# A nanobody against a nitrogen starvation response protein

The target is an MSMEG_0570 family nitrogen starvation response protein from Bacteroidota, possibly a single domain of it. The site is mainly one face of a helix near its C-terminus.

Target sequence: MPEVNVTIEWPDKQKDSIYSPSTVLLQYIKSGDSLSIQDFDERISQALQLASQRVYERYGFECTSAMGELARLKARMASINDKNQLIKIL

Starting nanobody (VHH): EVQLVESGGGQVETGGSLRLSCQASGSTSSILVTAWFRQRPGKEREFVATIVFINGSITYGSSVKGRFTISRDNAKSTVYLQMNSLKPEDTAVYYCYAWTLLSESWGQGTQVTVSS

Structure prediction before any mutation:
């Protein structure tokens, strides 16, 4: 299953790389997008949970990498009170 | 449901050390990540450290990297923040945060004051 990494820029200009075990992530975020924290949260939650589910359906085990990435991103977004700030997908 | 209680805050001199504890109770097996945040006077809440439970990944904020260490004791459902080489700018209320798929939880906070 092809893995993908997507680079983003947080509102404070810090760059981050998001790992997904499936290219399904690219259906939810695209290079060139600017997304509010709220919008990004919704999209990344759906994308990584779907990626984890597809690994489970294909191989019979939960993908700890996808769910770990989602947990990491949730904690990072929790520090941002203004959910209208923008994340850039690079 | 997860409840979080911080402890270990206090007053310390510049260069000193403190160890914060965050004890979780309730549905602690549902926790996927625990993190520390802080709110300095007049500032927004900022990220300090994260430990992701399911893969062991640890991340630090740039201002604390090399000085602070996050760790976990699964048997006690407790996450620690060891703070060394403390500076006046580390003065803040420190909050514990936990996330499950269903909800997030915040502690009430513990004050850390670093005097010069």
């Amino acid at each position: 299953m092809p893995e993908v990494n997507v680079t983003i820029e947080w509102p404070d200009k810090q760059k981050d790389s998001i790992y997904s075990p499936s290219t399904v992530l690219l259906q939810y975020i695209k290079s060139g997008d600017s997304l509010s924290i709220q919008d990004f949260d919704e999209r990344i939650s759906q994308a990584l949970q779907l990626a984890s589910q597809r690994v489970y359906e294909r191989y019979g085990f939960e993908c700890t990498s996808a769910m770990g990435e989602l947990a990491r991103l949730k904690a990072r977004m929790a520090s941002i009170n203004d959910k209208n700030q923008l994340i850039k997908i690079l | 449901e997860v409840q979080l209680v911080e402890s270990g805050g206090g007053q310390v001199e510049t260069g000193g050390s403190l160890r914060l504890s965050c004890q979780a109770s309730g549905s602690t097996s549902s926790i996927l990540v625990t993190a520390w945040f802080r709110q300095r006077p007049g500032k927004e809440r900022e990220f300090v450290a994260t430990i992701v439970f399911i893969n062991g990944s640890i991340t630090y904020g740039s201002s604390v990297k090399g000085r602070f260490t996050i760790s976990r004791d699964n048997a006690k459902s407790t996450v620690y923040l060891q703070m060394n080489s403390l500076k006046p700018e580390d003065t803040a209320v420190y909050y514990c945060y936990a996330w499950t798929l269903l909800s997030e939880s915040w502690g009430q906070g513990t004050q850390v004051t670093v005097s010069s």

Residues are numbered sequentially along each chain, not by an antibody scheme. Every structure and effect here comes from comparing computed models, not from measurement.

## The helix face and its partners

At the start, binder V33 in CDR1 rests on target A71 and A75. In CDR2, V52 and I54 cover the target between T64 and R72. In CDR3, Y97, W99 and L101 reach from target M67 to A78, which framework F37 and W106 also touch.

Step 1. Given I54F/Y97E, the binder is predicted to bind the target far worse. Binder I54 lies against target T64, M67 and G68, and Y97 covers A75 and A78. The variant has no reliable pose. A charge facing two alanines is a plausible cause, though the bulkier F54 may contribute.

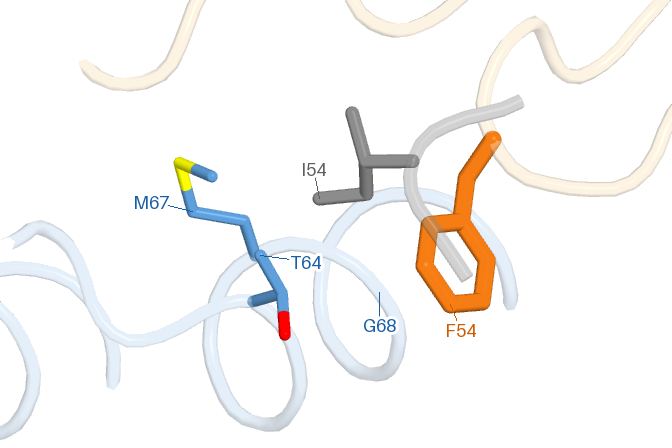
I54F beside target T64, M67 and G68, with the old side chain gray, the new one orange and target residues blue. Throughout, dashed lines are the polar contacts of just the one model drawn; the discussion ignores those that don't recur across predictions.

Step 2. With V33K/W99Q, the best design so far is predicted to remain much the better binder. Binder V33 meets target A71 and A75, while W99 spreads over L70, A71 and K74. Both substitutions put polar groups on largely nonpolar surface, which may explain why no convincing complex emerges.

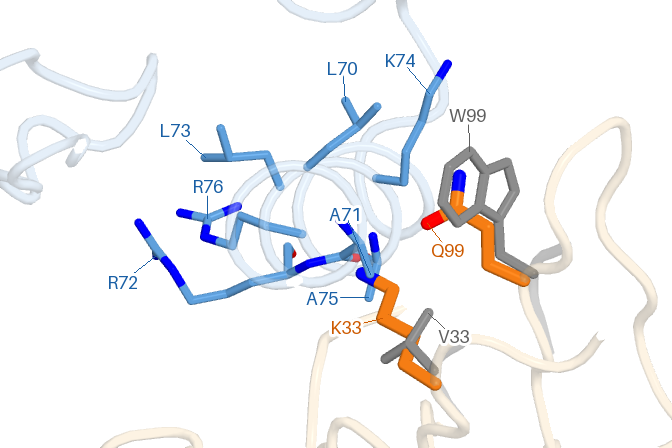
V33K/W99Q laid onto the earlier pose, by target L70 through R76.

Step 3. For S57R, the predicted verdict is improved binding. Binder S57 has no consistent contact, whereas arginine forms a salt bridge with target E69 and lies along R72. The bridge and packing apparently outweigh having two positive charges close together. S57R is carried forward.

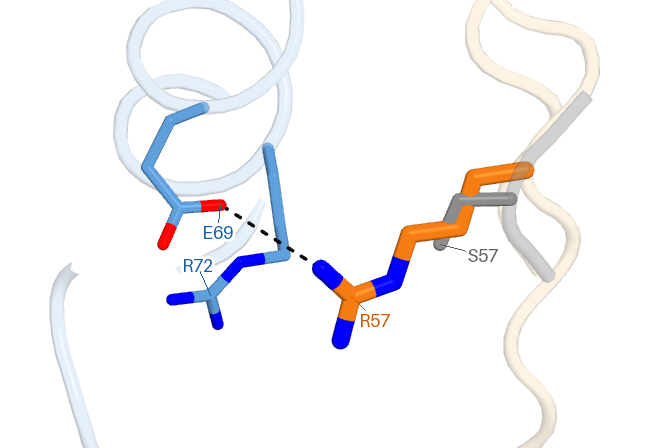
S57R with target E69 and R72.

Step 4. Under L32F/Y97D, the interface is expected to become much weaker. Binder L32 only grazes target M67 and A71, and the variant cannot be placed with confidence. Aspartate removes the ring covering target A75 and A78, echoing step 1, but F32 may share the blame.

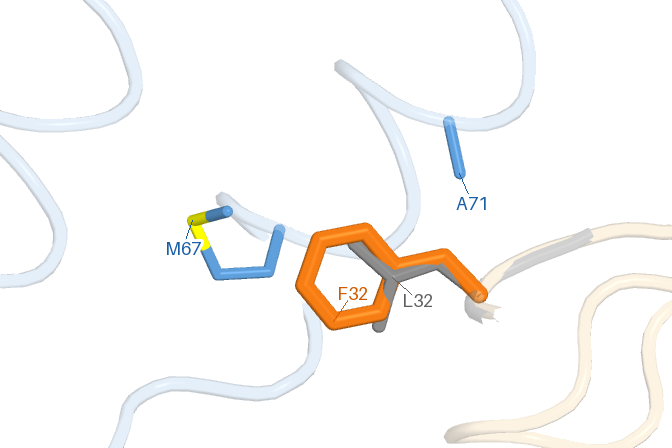
L32F laid onto the earlier pose, near target M67 and A71.

## CDR1, CDR2 and the middle of the helix

Step 5. The T34I/F53L variant is predicted to be better able to bind the target. Neither binder position makes a steady target contact before or after, so the contacts do not explain the gain. Both substitutions are kept.

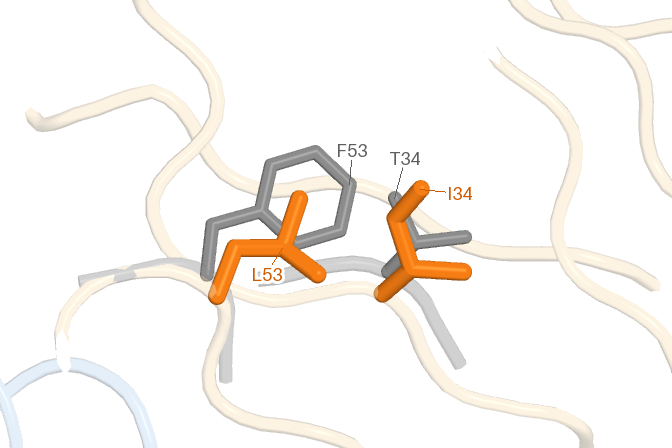
T34I/F53L, with no target residue close enough to draw.

Step 6. Given T50L/W99T, the binder is predicted to bind better. Binder T50 merely brushes target A75, while leucine settles against R72. At binder position 99, threonine keeps target A71 but gives up L70 and K74.

Elsewhere, binder L32 gains target A71, and R57 adds a salt bridge to D16 and a hydrogen bond to the S17 backbone. Binder V33 loses target A75, and I54 loses M67 and G68. This suggests a shifted pose, and neither substitution can take sole credit. Both are carried forward.

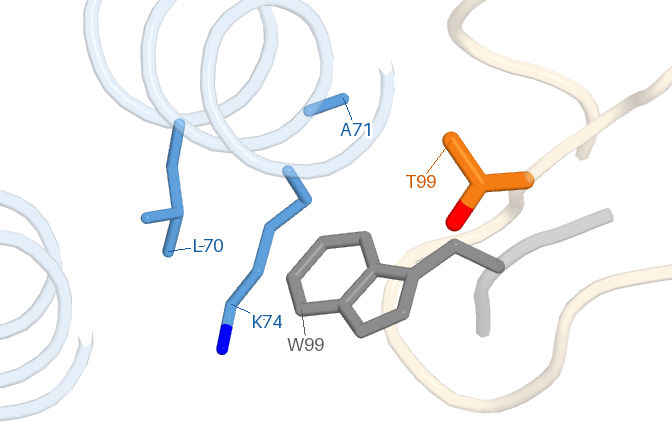
W99T with target L70, A71 and K74.

Step 7. Against V33I/T99I, the best design so far is predicted to stay far ahead. Binder V33 now touches target A71 and R72, and T99 touches A71. The variant has no dependable pose, perhaps because two larger branched side chains crowd the same alanine.

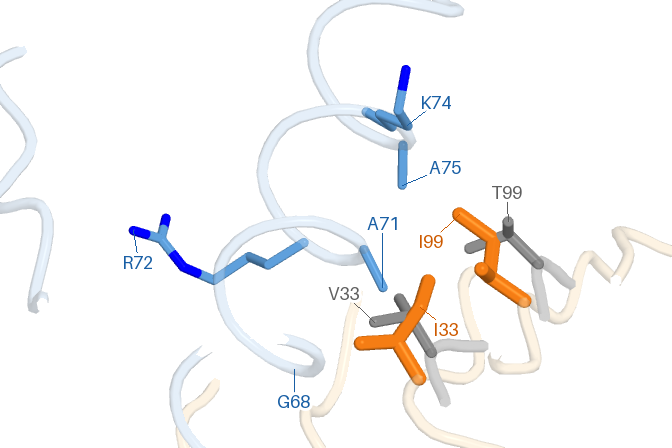
V33I/T99I near target G68, A71, R72, K74 and A75.

Step 8. For L32M/V33I, the computed verdict is sharply worsened binding. Binder L32 and V33 both contact target A71 beforehand, and the model finds no trustworthy arrangement afterward. V33I is shared with step 7, which casts suspicion on its extra carbon.

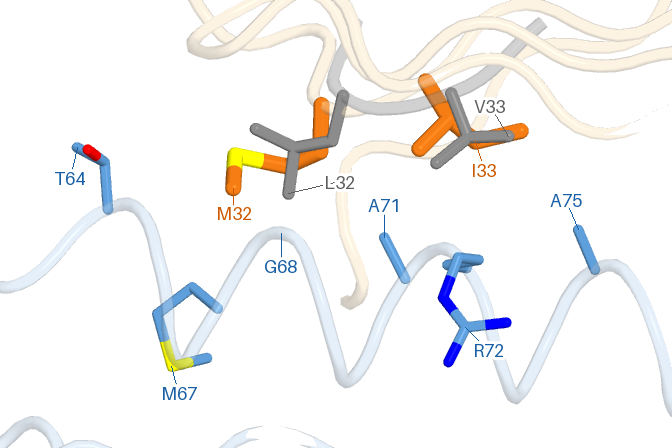
L32M/V33I near target T64, M67, G68, A71, R72 and A75.

Step 9. Under L32M/T99W, the interface is predicted to become stronger. Methionine moves binder position 32 from target A71 to M67, and the restored tryptophan again spans L70, A71 and K74. Binder V33 regains target A75, I54 regains M67, and L50 adds R76.

Binder R57 loses its links to target D16 and S17, and Y60 loses a backbone hydrogen bond to Q14. Fuller coverage of the helix seems to outweigh these losses, and both substitutions are kept. Since L32M is tolerated here, V33I is the likelier culprit in step 8.

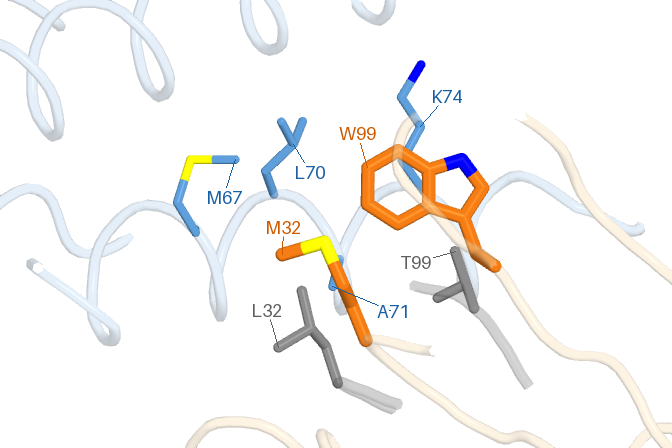
L32M/T99W with target M67, L70, A71 and K74.

Step 10. V33M is predicted to leave the binder far less able to bind. Methionine touches the same target A71 and A75 as valine, but the surroundings change. Binder F47 and L50 lose target R76, and V52 loses R72. New contacts from binder F37, N55 and L101 to target A75, T64 and Q49, respectively, do not compensate. This lone substitution suggests that extra length at position 33 disturbs how the binder sits.

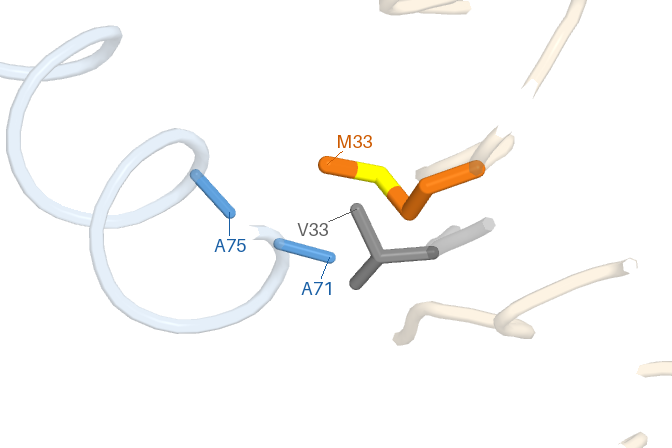
V33M with target A71 and A75.

## Around the target's arginines and the helix end

Step 11. Given L50Q/E104Y, the binder is expected to bind far worse. Binder L50 lies against target R72 and R76, while E104 only skims A78. No reliable pose remains. Arginine has a hydrocarbon stem that leucine may suit better than glutamine does, although the new tyrosine could also be responsible.

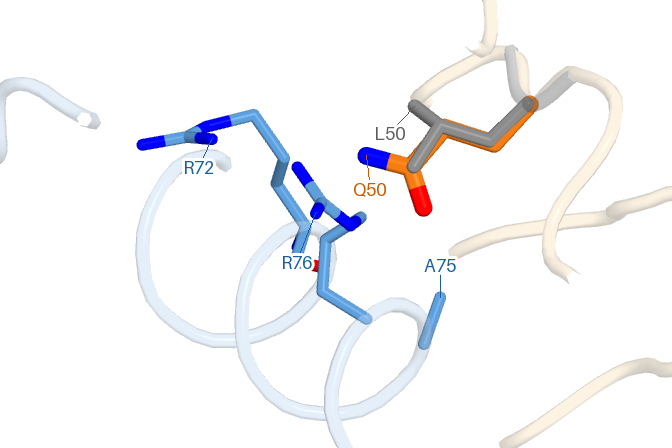
L50Q laid onto the earlier pose, by target R72, A75 and R76.

Step 12. With L50R/Y97F, the best design so far is expected to remain the better binder by a wide margin. The variant's placement is uncertain. Binder R50 would bring positive charge beside target R72 and R76, and F97 would lack the hydroxyl of the tyrosine covering A75 and A78. Repulsion is plausible, but the two effects cannot be separated.

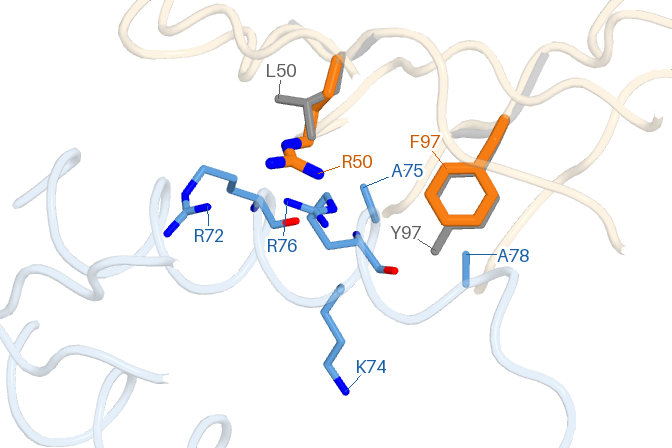
L50R/Y97F laid onto the earlier pose, by target R72, K74, A75, R76 and A78.

Step 13. For Y97W, the predicted verdict is greatly worsened binding. Tryptophan keeps target A75 and A78 and adds K74, while binder F37 gains A75. However, binder V33 loses target A75 and L50 loses R76. The larger ring seems to make its contacts at the expense of its neighbors.

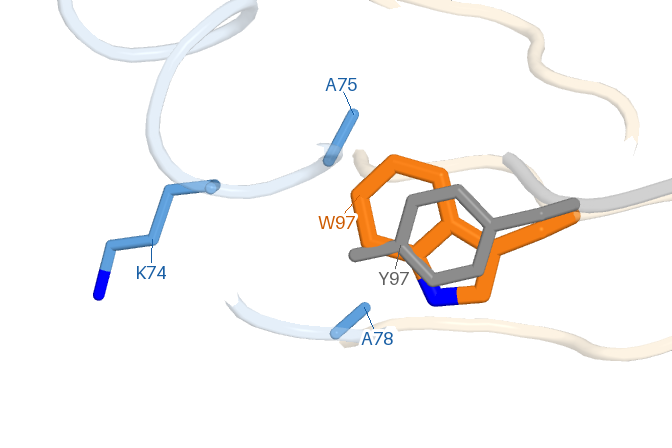
Y97W with target K74, A75 and A78.

Step 14. Under M32F/L50E, the modelled interface becomes much weaker. Binder F32 keeps methionine's contact with target M67. Binder E50 still touches target R72 but loses R76, and forms no salt bridge with either. Opposite charge alone appears not to replace leucine's fit, though F32 may also be costly.

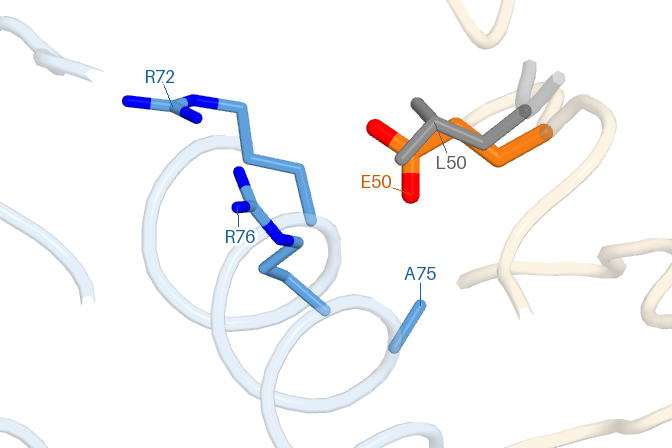
L50E with target R72, A75 and R76.

Step 15. The L50V/L101W variant is predicted to be less able to bind. The shorter binder V50 only grazes target R72 and A75. Binder W101 turns a faint touch on target M67 into packing against M67 and L70, and R57 gains a hydrogen bond to the S17 backbone. Meanwhile, binder W99 loses target L70 and F37 loses A78. Valine may lack reach, and the two tryptophans may compete for space.

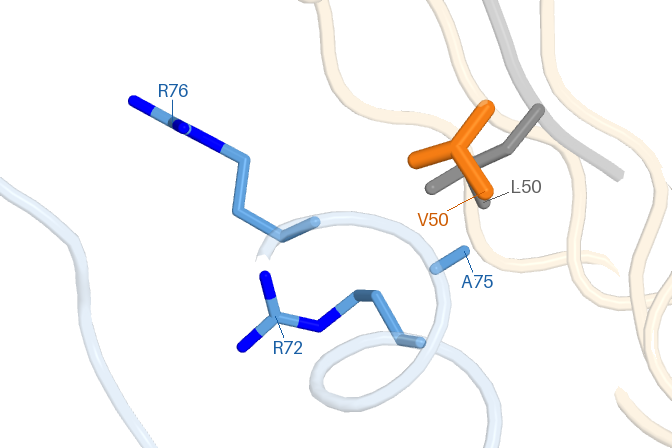
L50V with target R72, A75 and R76.

## The two ends of the helix face

Step 16. Given V33I/Y97M, the binder is predicted to bind far worse. Binder V33 and Y97 together cover target A71, A75 and A78, and the variant yields no credible pose. Both replacements are nonpolar, so shape probably matters here as well as hydrophobicity.

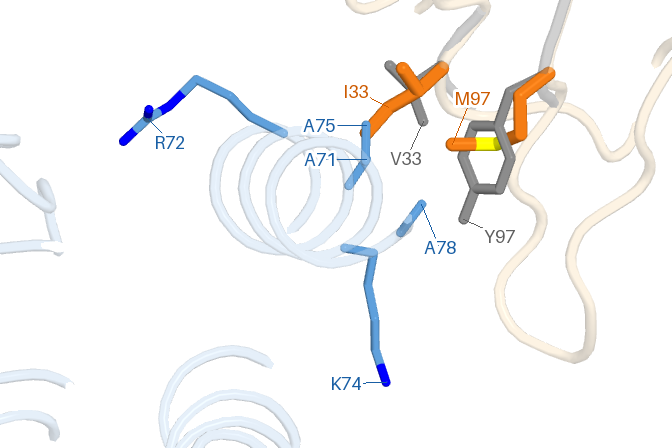
V33I/Y97M laid onto the earlier pose, by target A71, R72, K74, A75 and A78.

Step 17. Against N55G/R57G, the best design so far is predicted to remain far superior. Binder N55 hydrogen-bonds to the target T64 backbone, and R57 engages E69 and R72. The glycines keep none of these contacts, and binder I54 also loses target T64. Added loop flexibility may compound the loss.

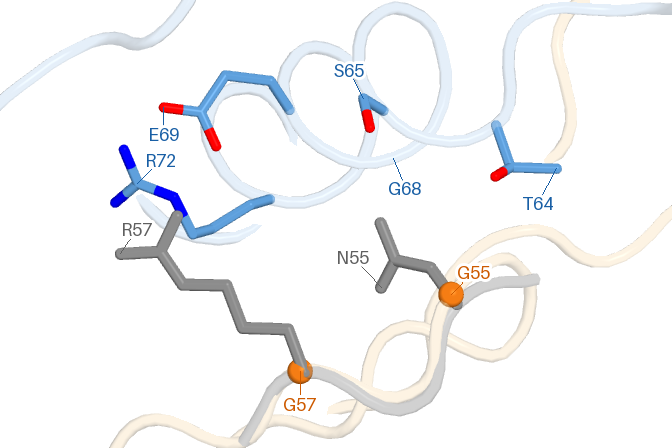
N55G/R57G near target T64, S65, G68, E69 and R72.

## What this target wants from a binder

The best design overall comes from step 9 and carries L32M/T34I/T50L/F53L/S57R, with W99 restored. It is predicted to bind far better than the starting design, and its modelled interface is confident.

Final sequence: EVQLVESGGGQVETGGSLRLSCQASGSTSSIMVIAWFRQRPGKEREFVALIVLINGRITYGSSVKGRFTISRDNAKSTVYLQMNSLKPEDTAVYYCYAWTLLSESWGQGTQVTVSS

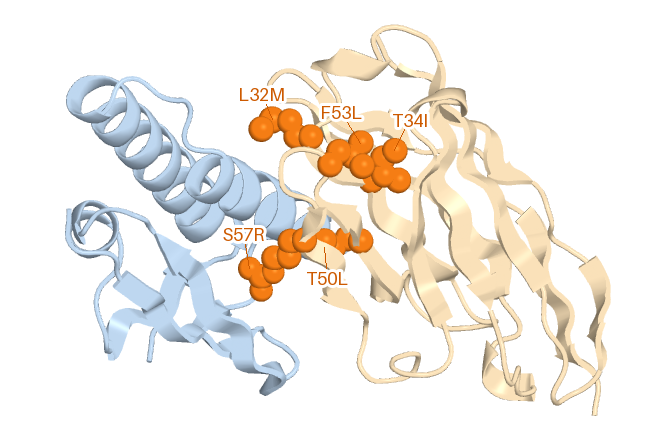
The final complex, with the target pale blue, the binder pale orange and side chains that differ from the start as orange spheres.

The predictions favor a closely fitted nonpolar cover for the helix. At its core are a small binder V33 over target A71 and A75, and Y97 over A75 and A78, with F37 and W106 also meeting A78. The broad ring of binder W99 spans target L70, A71 and K74, although threonine is workable there alongside L50. Binder M32 and I54 cover target M67.

Toward the target's arginines, the models favor hydrophobic side chains with enough reach: binder L50 against R72 and R76, flanked by V52 and F47. Favored polar contacts lie at the rim, pairing binder R57 with target E69, N55 with the T64 backbone, and S62 with Q14.

The predictions argue against enlarging binder V33, replacing Y97, making L50 shorter, polar or charged, and stripping N55 and R57 to glycine. Of these warnings, only V33M and Y97W rest on single substitutions, and the others are inferred from pairs.